A lysine in a short loop, just after an aspartate and a glycine, stands out on an acid-rich face of large ribosomal subunit protein uL11 from Aeropyrum pernix. This protein is the target of a helical minibinder of 94 residues. All structures and effects on binding described here come from computation and still await testing by experiment.

Target sequence: MVKGSQVKPSTTELLLKAVSAKAPSGDPIHQKIGDLPFEKIVEIAIEKKPDLLAKTLKAAVKTILGSARSIGVTVDGKDPKEVTRQVDEGVYDAVLAKYEEKWEEAEG

Starting binder sequence: SFEEMRLEAEFRAKIIDAIADLVRAVKRLKAEGKLEEKLEEIVRKAVRDVMALIKKYKKDPEKVREYVLAYLAALPPEVVEEFKKEYEKAAAAQ

Backbone model:
């Protein structure tokens, strides 16, 4: 869920920059273009807060994970779909807590 | 290098999966009222799995310890403390 990119980079552009890739994967299932640590996904979610409908950091992170999946970026060595399940299971709760203040302070 | 990055990602994935197994075991045993009874057993298994990964990927045990503990911080304190104890014992034996 990304508004136009006239002023700010899109989620896809931020993800591509983070993995140093020129373009999304043409085959995201079979050709991955890079891997990111989970904390980078959180940072992107916070940067994109004004453009996301998510009301919580956890929900925003899941939106960014969806974008990562669609362009062939893995997270912590796994498909973002599996990372999303682990977020729902609470595996990343302590990591997310480290960023809660920054999320609340972000515009949006 | 890309191969080094891939190995790091693979290691992270396996460590997080081991943590997830412990998280699920803790949740199940709490719901059954058996966490205290089985605490040492499930933690010993988790530490064994983590130590095997450390050895396989030739990692620094102290660095992995802090990484794992950061993910466990939301679990009951008795689980975290038992993990620390078992980890130190396993690291000394290795």
């Amino acid at each position: 869920m990304v508004k136009g990119s006239q002023v700010k980079p899109s989620t896809t552009e931020l993800l591509l920059k983070a993995v140093s890739a020129k373009a999304p994967s043409g085959d995201p299932i079979h050709q991955k273009i890079g891997d990111l640590p989970f904390e980078k996904i959180v940072e992107i979610a916070i940067e994109k807060k004004p453009d996301l409908l998510a009301k919580t950091l956890k929900a925003a992170v899941k939106t960014i994970l969806g974008s990562a999946r669609s362009i062939g970026v893995t997270v912590d060595g796994k498909d973002p779909k599996e990372v999303t399940r682990q977020v729902d299971e609470g595996v990343y709760d302590a990591v997310l807590a480290k960023y809660e203040e920054k999320w609340e302070e972000a515009e949006g | 290098s890309f191969e080094e990055m891939r190995l790091e990602a693979e290691f992270r994935a396996k460590i997080i999966d081991a943590i997830a197994d412990l998280v699920r075991a803790v949740k199940r045993l709490k719901a059954e009222g058996k966490l205290e009874e089985k605490l040492e057993e499930i933690v010993r298994k988790a530490v064994r799995d983590v130590m095997a990964l450390i050895k396989k990927y030739k990692k620094d045990p102290e660095k992995v310890r802090e990484y794992v503990l950061a993910y466990l911080a939301a679990l009951p304190p008795e689980v975290v403390e038992e993990f620390k104890k078992e980890y130190e014992k396993a690291a000394a034996a290795q």

The first variant combines A13S in binder helix 1 with Y71L in helix 3, and predicted binding is probably reduced. One substitution adds a hydroxyl and the other replaces an aromatic ring with an aliphatic side chain. Neither the starting design nor the variant can be placed reliably on the target, so contacts offer no explanation. The starting design remains the running best.

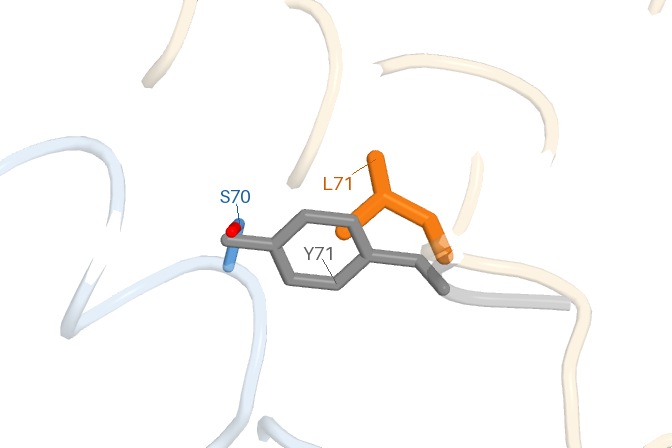
Y71L is shown near target S70 with the old binder laid onto the new pose, the old side chain in gray, the new one in orange and the target residue in blue. In every panel, a dashed line is a polar contact in that particular model; the description keeps to bonds found in a majority of the models.

Pairing A13T in helix 1 with A70Y in helix 3 is predicted to strengthen binding greatly. The binder now takes a defined position: T13 hydrogen-bonds to the backbone of target D76 and rests against target K78, while Y70 lies against V95 and K98 on a target helix. A hydroxyl plausibly suits the loop backbone, and a ring the nonpolar surface of a valine and a lysine stem, although the contributions cannot be separated here. Both substitutions are carried forward.

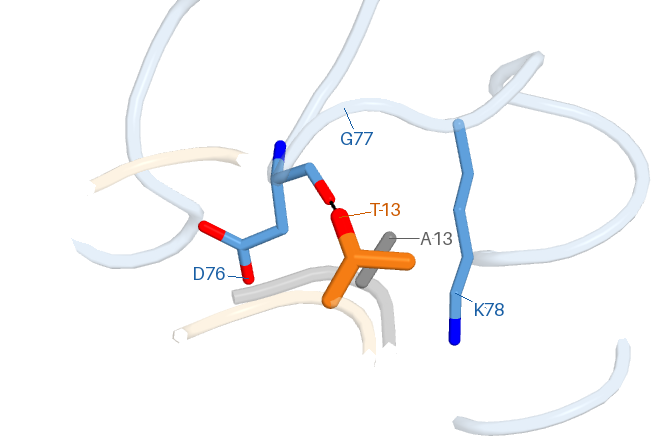
A13T is shown with target D76, G77 and K78.

With M5E and I16L, both in helix 1, predicted binding is reduced. Binder position 5 has no lasting contact in either form, and leucine at 16 meets target D76 as isoleucine does. Nearby, binder R12 loses its salt bridge to target D76, and binder D17 gives up its bridge to target K78 and approaches the like-charged target E82. Binder A20 also leaves target V91, despite new contacts at target G77 and G90. Poorer charge pairing may account for the result, and neither substitution is kept.

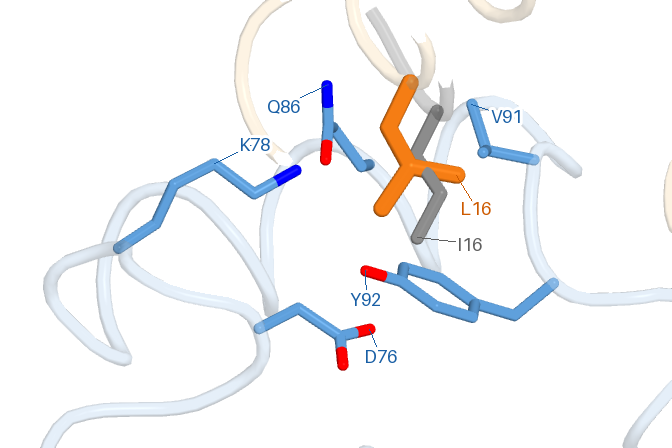
I16L is shown with target D76, K78, Q86, V91 and Y92.

The helix 1 substitutions I19L and R24H are together expected to reduce affinity sharply. In the running best, I19 only grazes target V91, while R24 forms a salt bridge with target E89 despite lying near target R85. The variant has no dependable placement. Histidine is shorter than arginine and mostly neutral, so loss of that bridge is a reasonable suspect, but I19L may share responsibility. The running best stands.

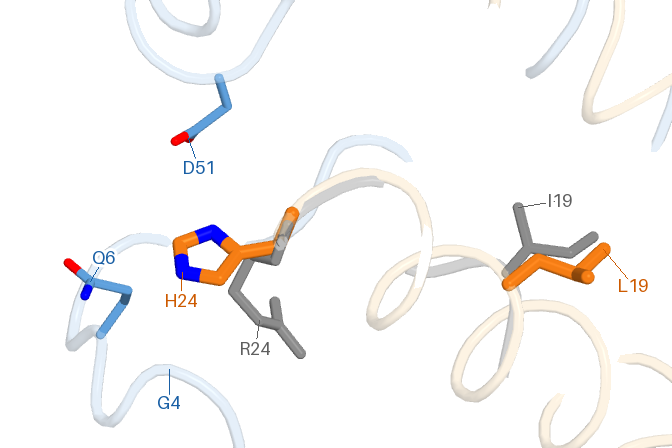
R24H and I19L are shown with target G4, Q6 and D51, with the old binder laid onto the new pose.

Combining M51F in helix 2 with Y71R in helix 3 slightly improves predicted binding. Binder position 51 makes no steady contact with the target before or after. At position 71, tyrosine's packing against target Y92 and V95 gives way to a salt bridge between arginine and target E39, and binder T13 gains a hydrogen bond to the backbone of target G77. The new charge pair is the most direct explanation, although F51 could act through the binder's fold. This variant becomes the running best.

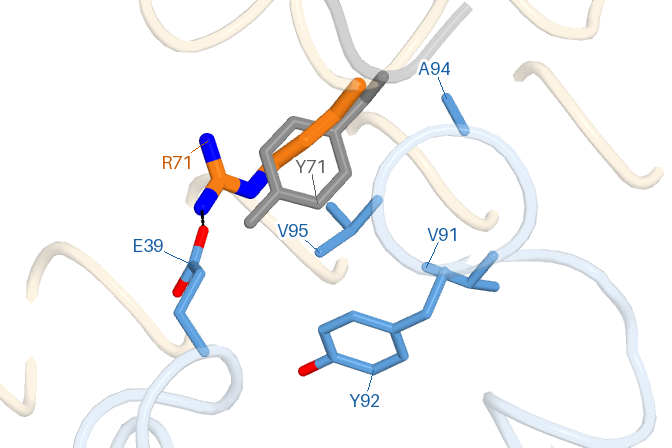
Y71R is shown with target E39, V91, Y92, A94 and V95.

Y70D and A73F, both in helix 3, are predicted to weaken binding severely. Beforehand, Y70 covers target V95 and K98, and A73 sits at the edge of contact with target A94 and K98. Afterwards, the binder's position is uncertain. Aspartate puts a charge where a ring met nonpolar atoms, and phenylalanine adds considerable bulk, so either could be disruptive. Both are discarded.

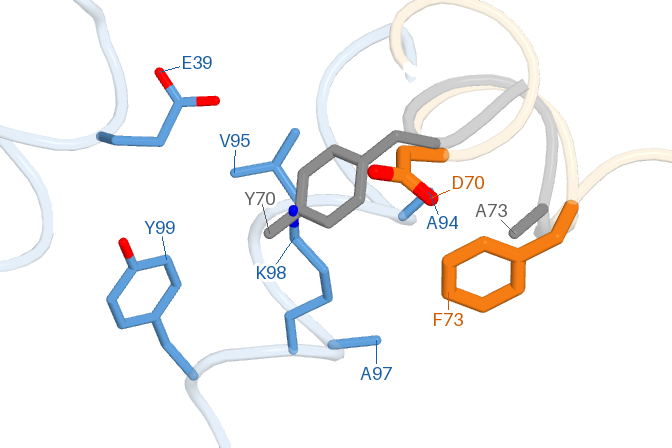
Y70D and A73F are shown with target E39, A94, V95, A97, K98 and Y99.

For the variant carrying A18L in helix 1 and A73G in helix 3, predicted binding is reduced. Binder position 18 has no persistent contact either way, while glycine at 73 keeps a faint touch on target A94 but no longer reaches target K98. Contacts with the target loop also lapse, including the salt bridge from binder D17 to K78 and the hydrogen bond from binder T13 to G77. Glycine may loosen the end of helix 3, or leucine may shift helix 1. Neither is retained.

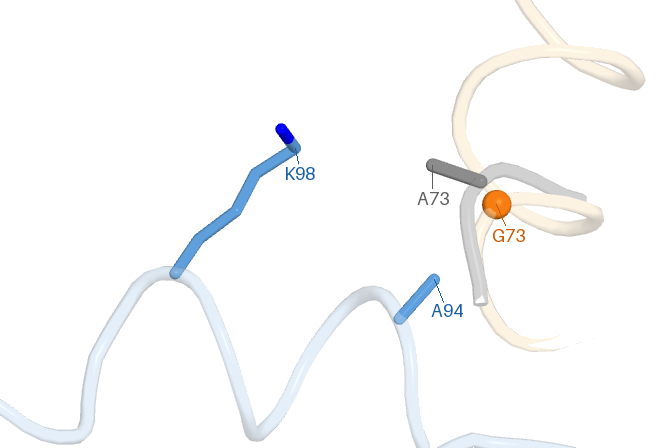
A73G is shown with target A94 and K98.

On its own, A74G in the loop after helix 3 is expected to reduce affinity by a wide margin. Alanine here fits against target D93 and A94, whereas the glycine variant has no well-defined binding position. Since only a methyl group is removed, the inference is that this small contact, the backbone restraint that alanine provides, or both help seat the binder. A74 stays.

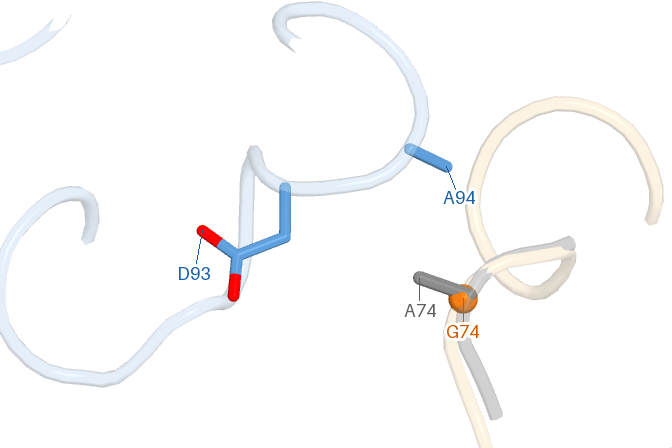
A74G is shown with target D93 and A94.

Enlarging the helix 3 ring through Y70W is predicted to weaken binding. Tryptophan contacts target V95 and K98 just as tyrosine does, but the contacts of helix 1 rearrange. Binder R12 trades a salt bridge with target D35 for one with E39, and binder T13 loses its bond to target G77, while binder V23 and R24 gain contacts with target V91 and E82, respectively. The larger ring may nudge the binder into a less favorable fit, and the running best keeps tyrosine.

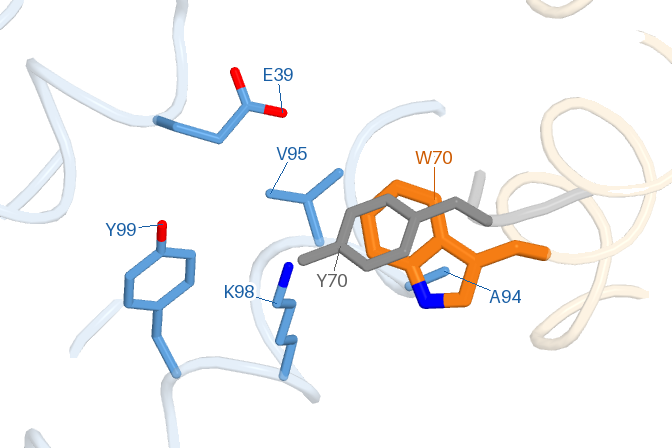
Y70W is shown with target E39, A94, V95, K98 and Y99.

When Y70T in helix 3 accompanies A74S in the following loop, predicted binding is greatly reduced. The original residues contact the target helix spanning D93 to K98, but the variant cannot be positioned with confidence. Threonine offers less surface than tyrosine, and serine brings a polar group into a contact made by a methyl group. Their individual effects are unresolved in this pair, which is not carried forward.

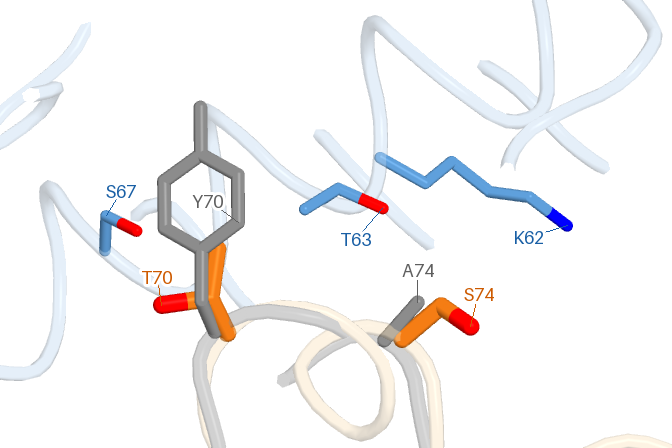
Y70T and A74S are shown with target K62, T63 and S67, with the old binder laid onto the new pose.

Introducing I16Y in helix 1 and R71W in helix 3 is expected to reduce affinity drastically. In the running best, I16 lightly touches target D76, K78, Q86, V91 and Y92, and R71 pairs with target E39. No reliable arrangement emerges for the variant. Tyrosine may be too large for so enclosed a position, and tryptophan cannot supply the salt bridge, so both are plausible causes. The running best is unchanged.

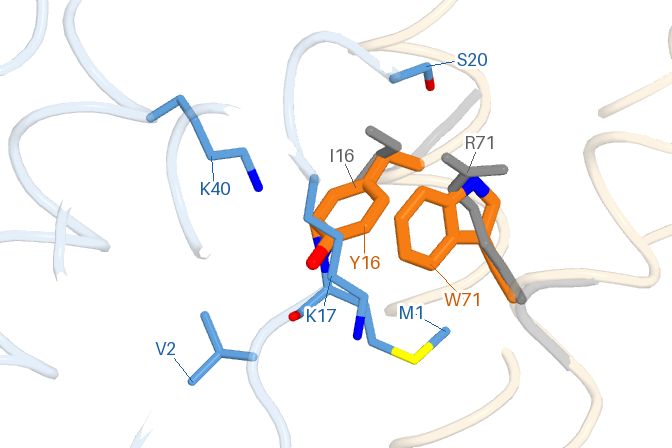
I16Y and R71W are shown with target M1, V2, K17, S20 and K40, with the old binder laid onto the new pose.

Tested alone, A73F in helix 3 is predicted to weaken binding greatly. Phenylalanine presses against target A94 and A97, where alanine only brushes A94 and K98. Hydrogen bonds to target K78 and K98 appear, but those from binder T13 to target G77 and from binder D17 to target Q86 disappear, as does the packing of binder R12 on target D76. The ring seems to gain local contact at the expense of the fit along helix 1, and it is not kept.

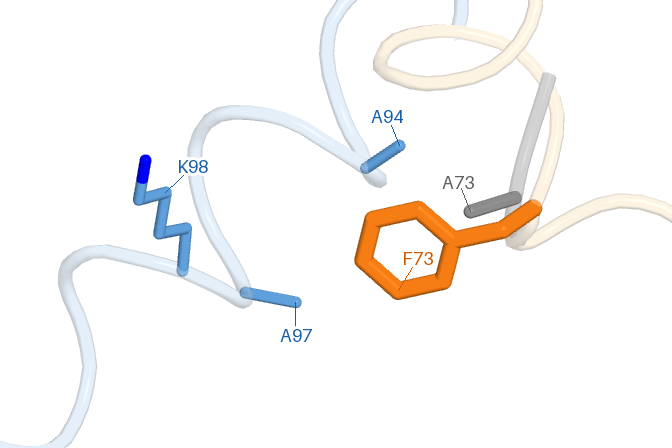
A73F is shown with target A94, A97 and K98.

The single substitution Y70T in helix 3 reduces predicted binding. Threonine makes only glancing contact with target A94 and K98, in place of tyrosine's packing on V95 and K98. Binder R24 no longer lies near the like-charged target R85, but that relief evidently falls short. Together with Y70W, this suggests that tyrosine is about the size this patch accommodates best, and it remains in the running best.

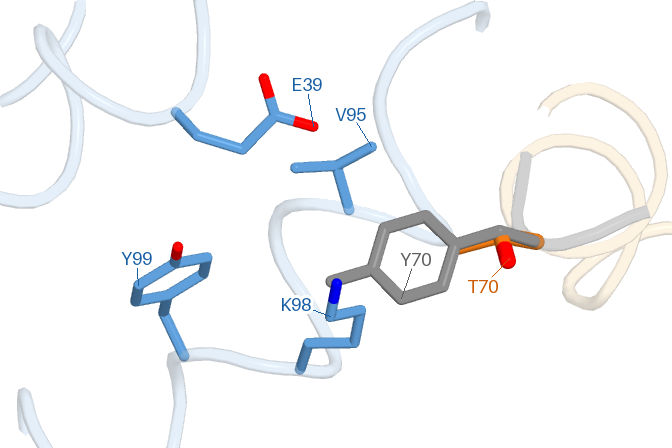
Y70T is shown with target E39, V95, K98 and Y99.

R71F, also in helix 3, is expected to reduce affinity. Phenylalanine settles against target V91, Y92 and V95 but forfeits the salt bridge to target E39. New hydrogen bonds from binder Y70 to target E39 and from the backbone of binder T13 to target K78 do not make up the difference. Charge pairing thus appears more useful here than aromatic packing, consistent with the earlier variant containing Y71R. Arginine is retained.

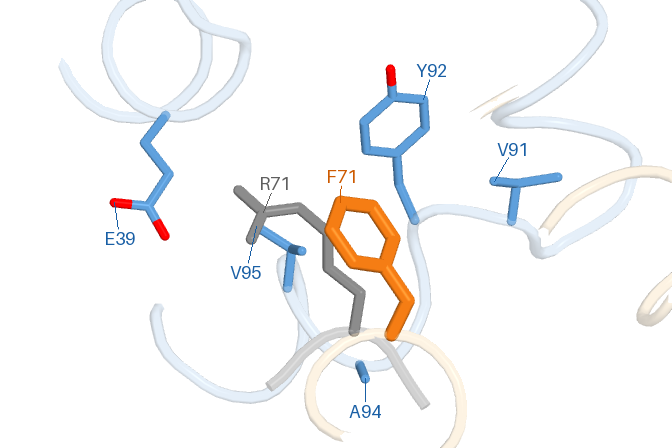
R71F is shown with target E39, V91, Y92, A94 and V95.

With T13S in helix 1, predicted binding is greatly improved. Threonine hydrogen-bonds to the backbone of target D76 and G77 and leans on K78. Serine instead lies against G77, forms a backbone-to-backbone hydrogen bond with D76, and bonds to K78 through both its backbone and its side chain. Binder A9 gains contact with target D35 and binder R24 moves clear of target R85, although binder R12 loses its packing on target D76 and binder D17 its bond to target Q86. Removing the methyl group probably lets the helix nestle closer to the loop. The substitution is kept.

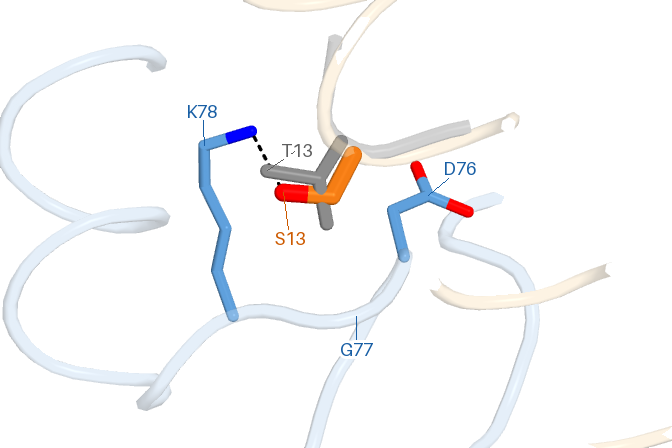
T13S is shown with target D76, G77 and K78.

This last variant is the best overall. It differs from the start by A13S, M51F, A70Y and Y71R, has a confidently modelled interface, and is predicted to bind far more strongly. A13S also appears in the first variant, alongside Y71L and without Y70, which suggests that its value depends on support from helix 3.

Final binder sequence: SFEEMRLEAEFRSKIIDAIADLVRAVKRLKAEGKLEEKLEEIVRKAVRDVFALIKKYKKDPEKVREYVLYRLAALPPEVVEEFKKEYEKAAAAQ

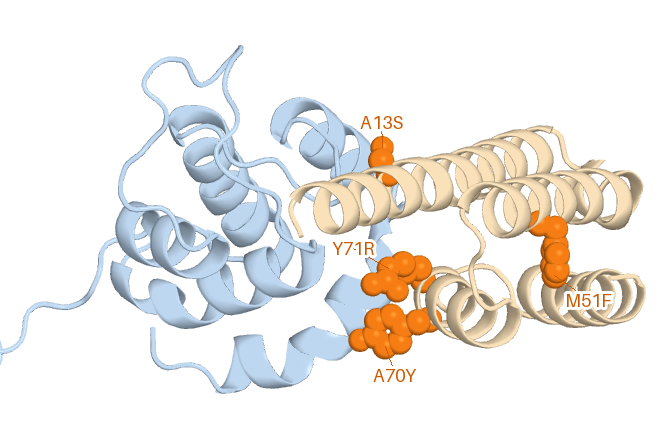
The whole final complex is shown with the target in pale blue, the binder in pale orange and the side chains that differ from the start as orange spheres.

The predictions favor a binder that engages both the target loop from D76 to K78 and the target helix around A94 and V95. At the loop, they prefer a small polar residue at binder position 13, with serine ahead of threonine. Complementary charges surround it: binder R12 pairs with target D35 and D76, binder D17 with target K78, and binder R24 with target E89. Binder A9, I16 and A20 add packing against target D35, Y92 and V91, respectively. On helix 3 and just beyond, the predictions favor tyrosine at 70 against target V95 and K98, arginine at 71 for target E39, and alanine at both 73 and 74 near target A94.

They disfavor a larger or smaller replacement at binder position 70, an uncharged ring at 71, bulk at 73 and glycine at 74. Changes at 16 and 24, glycine at 73 and serine at 74 also look unfavorable, though only on the evidence of paired substitutions. Added hydrophobic contact is best avoided where it costs a salt bridge or disturbs the fit of helix 1 against the target loop.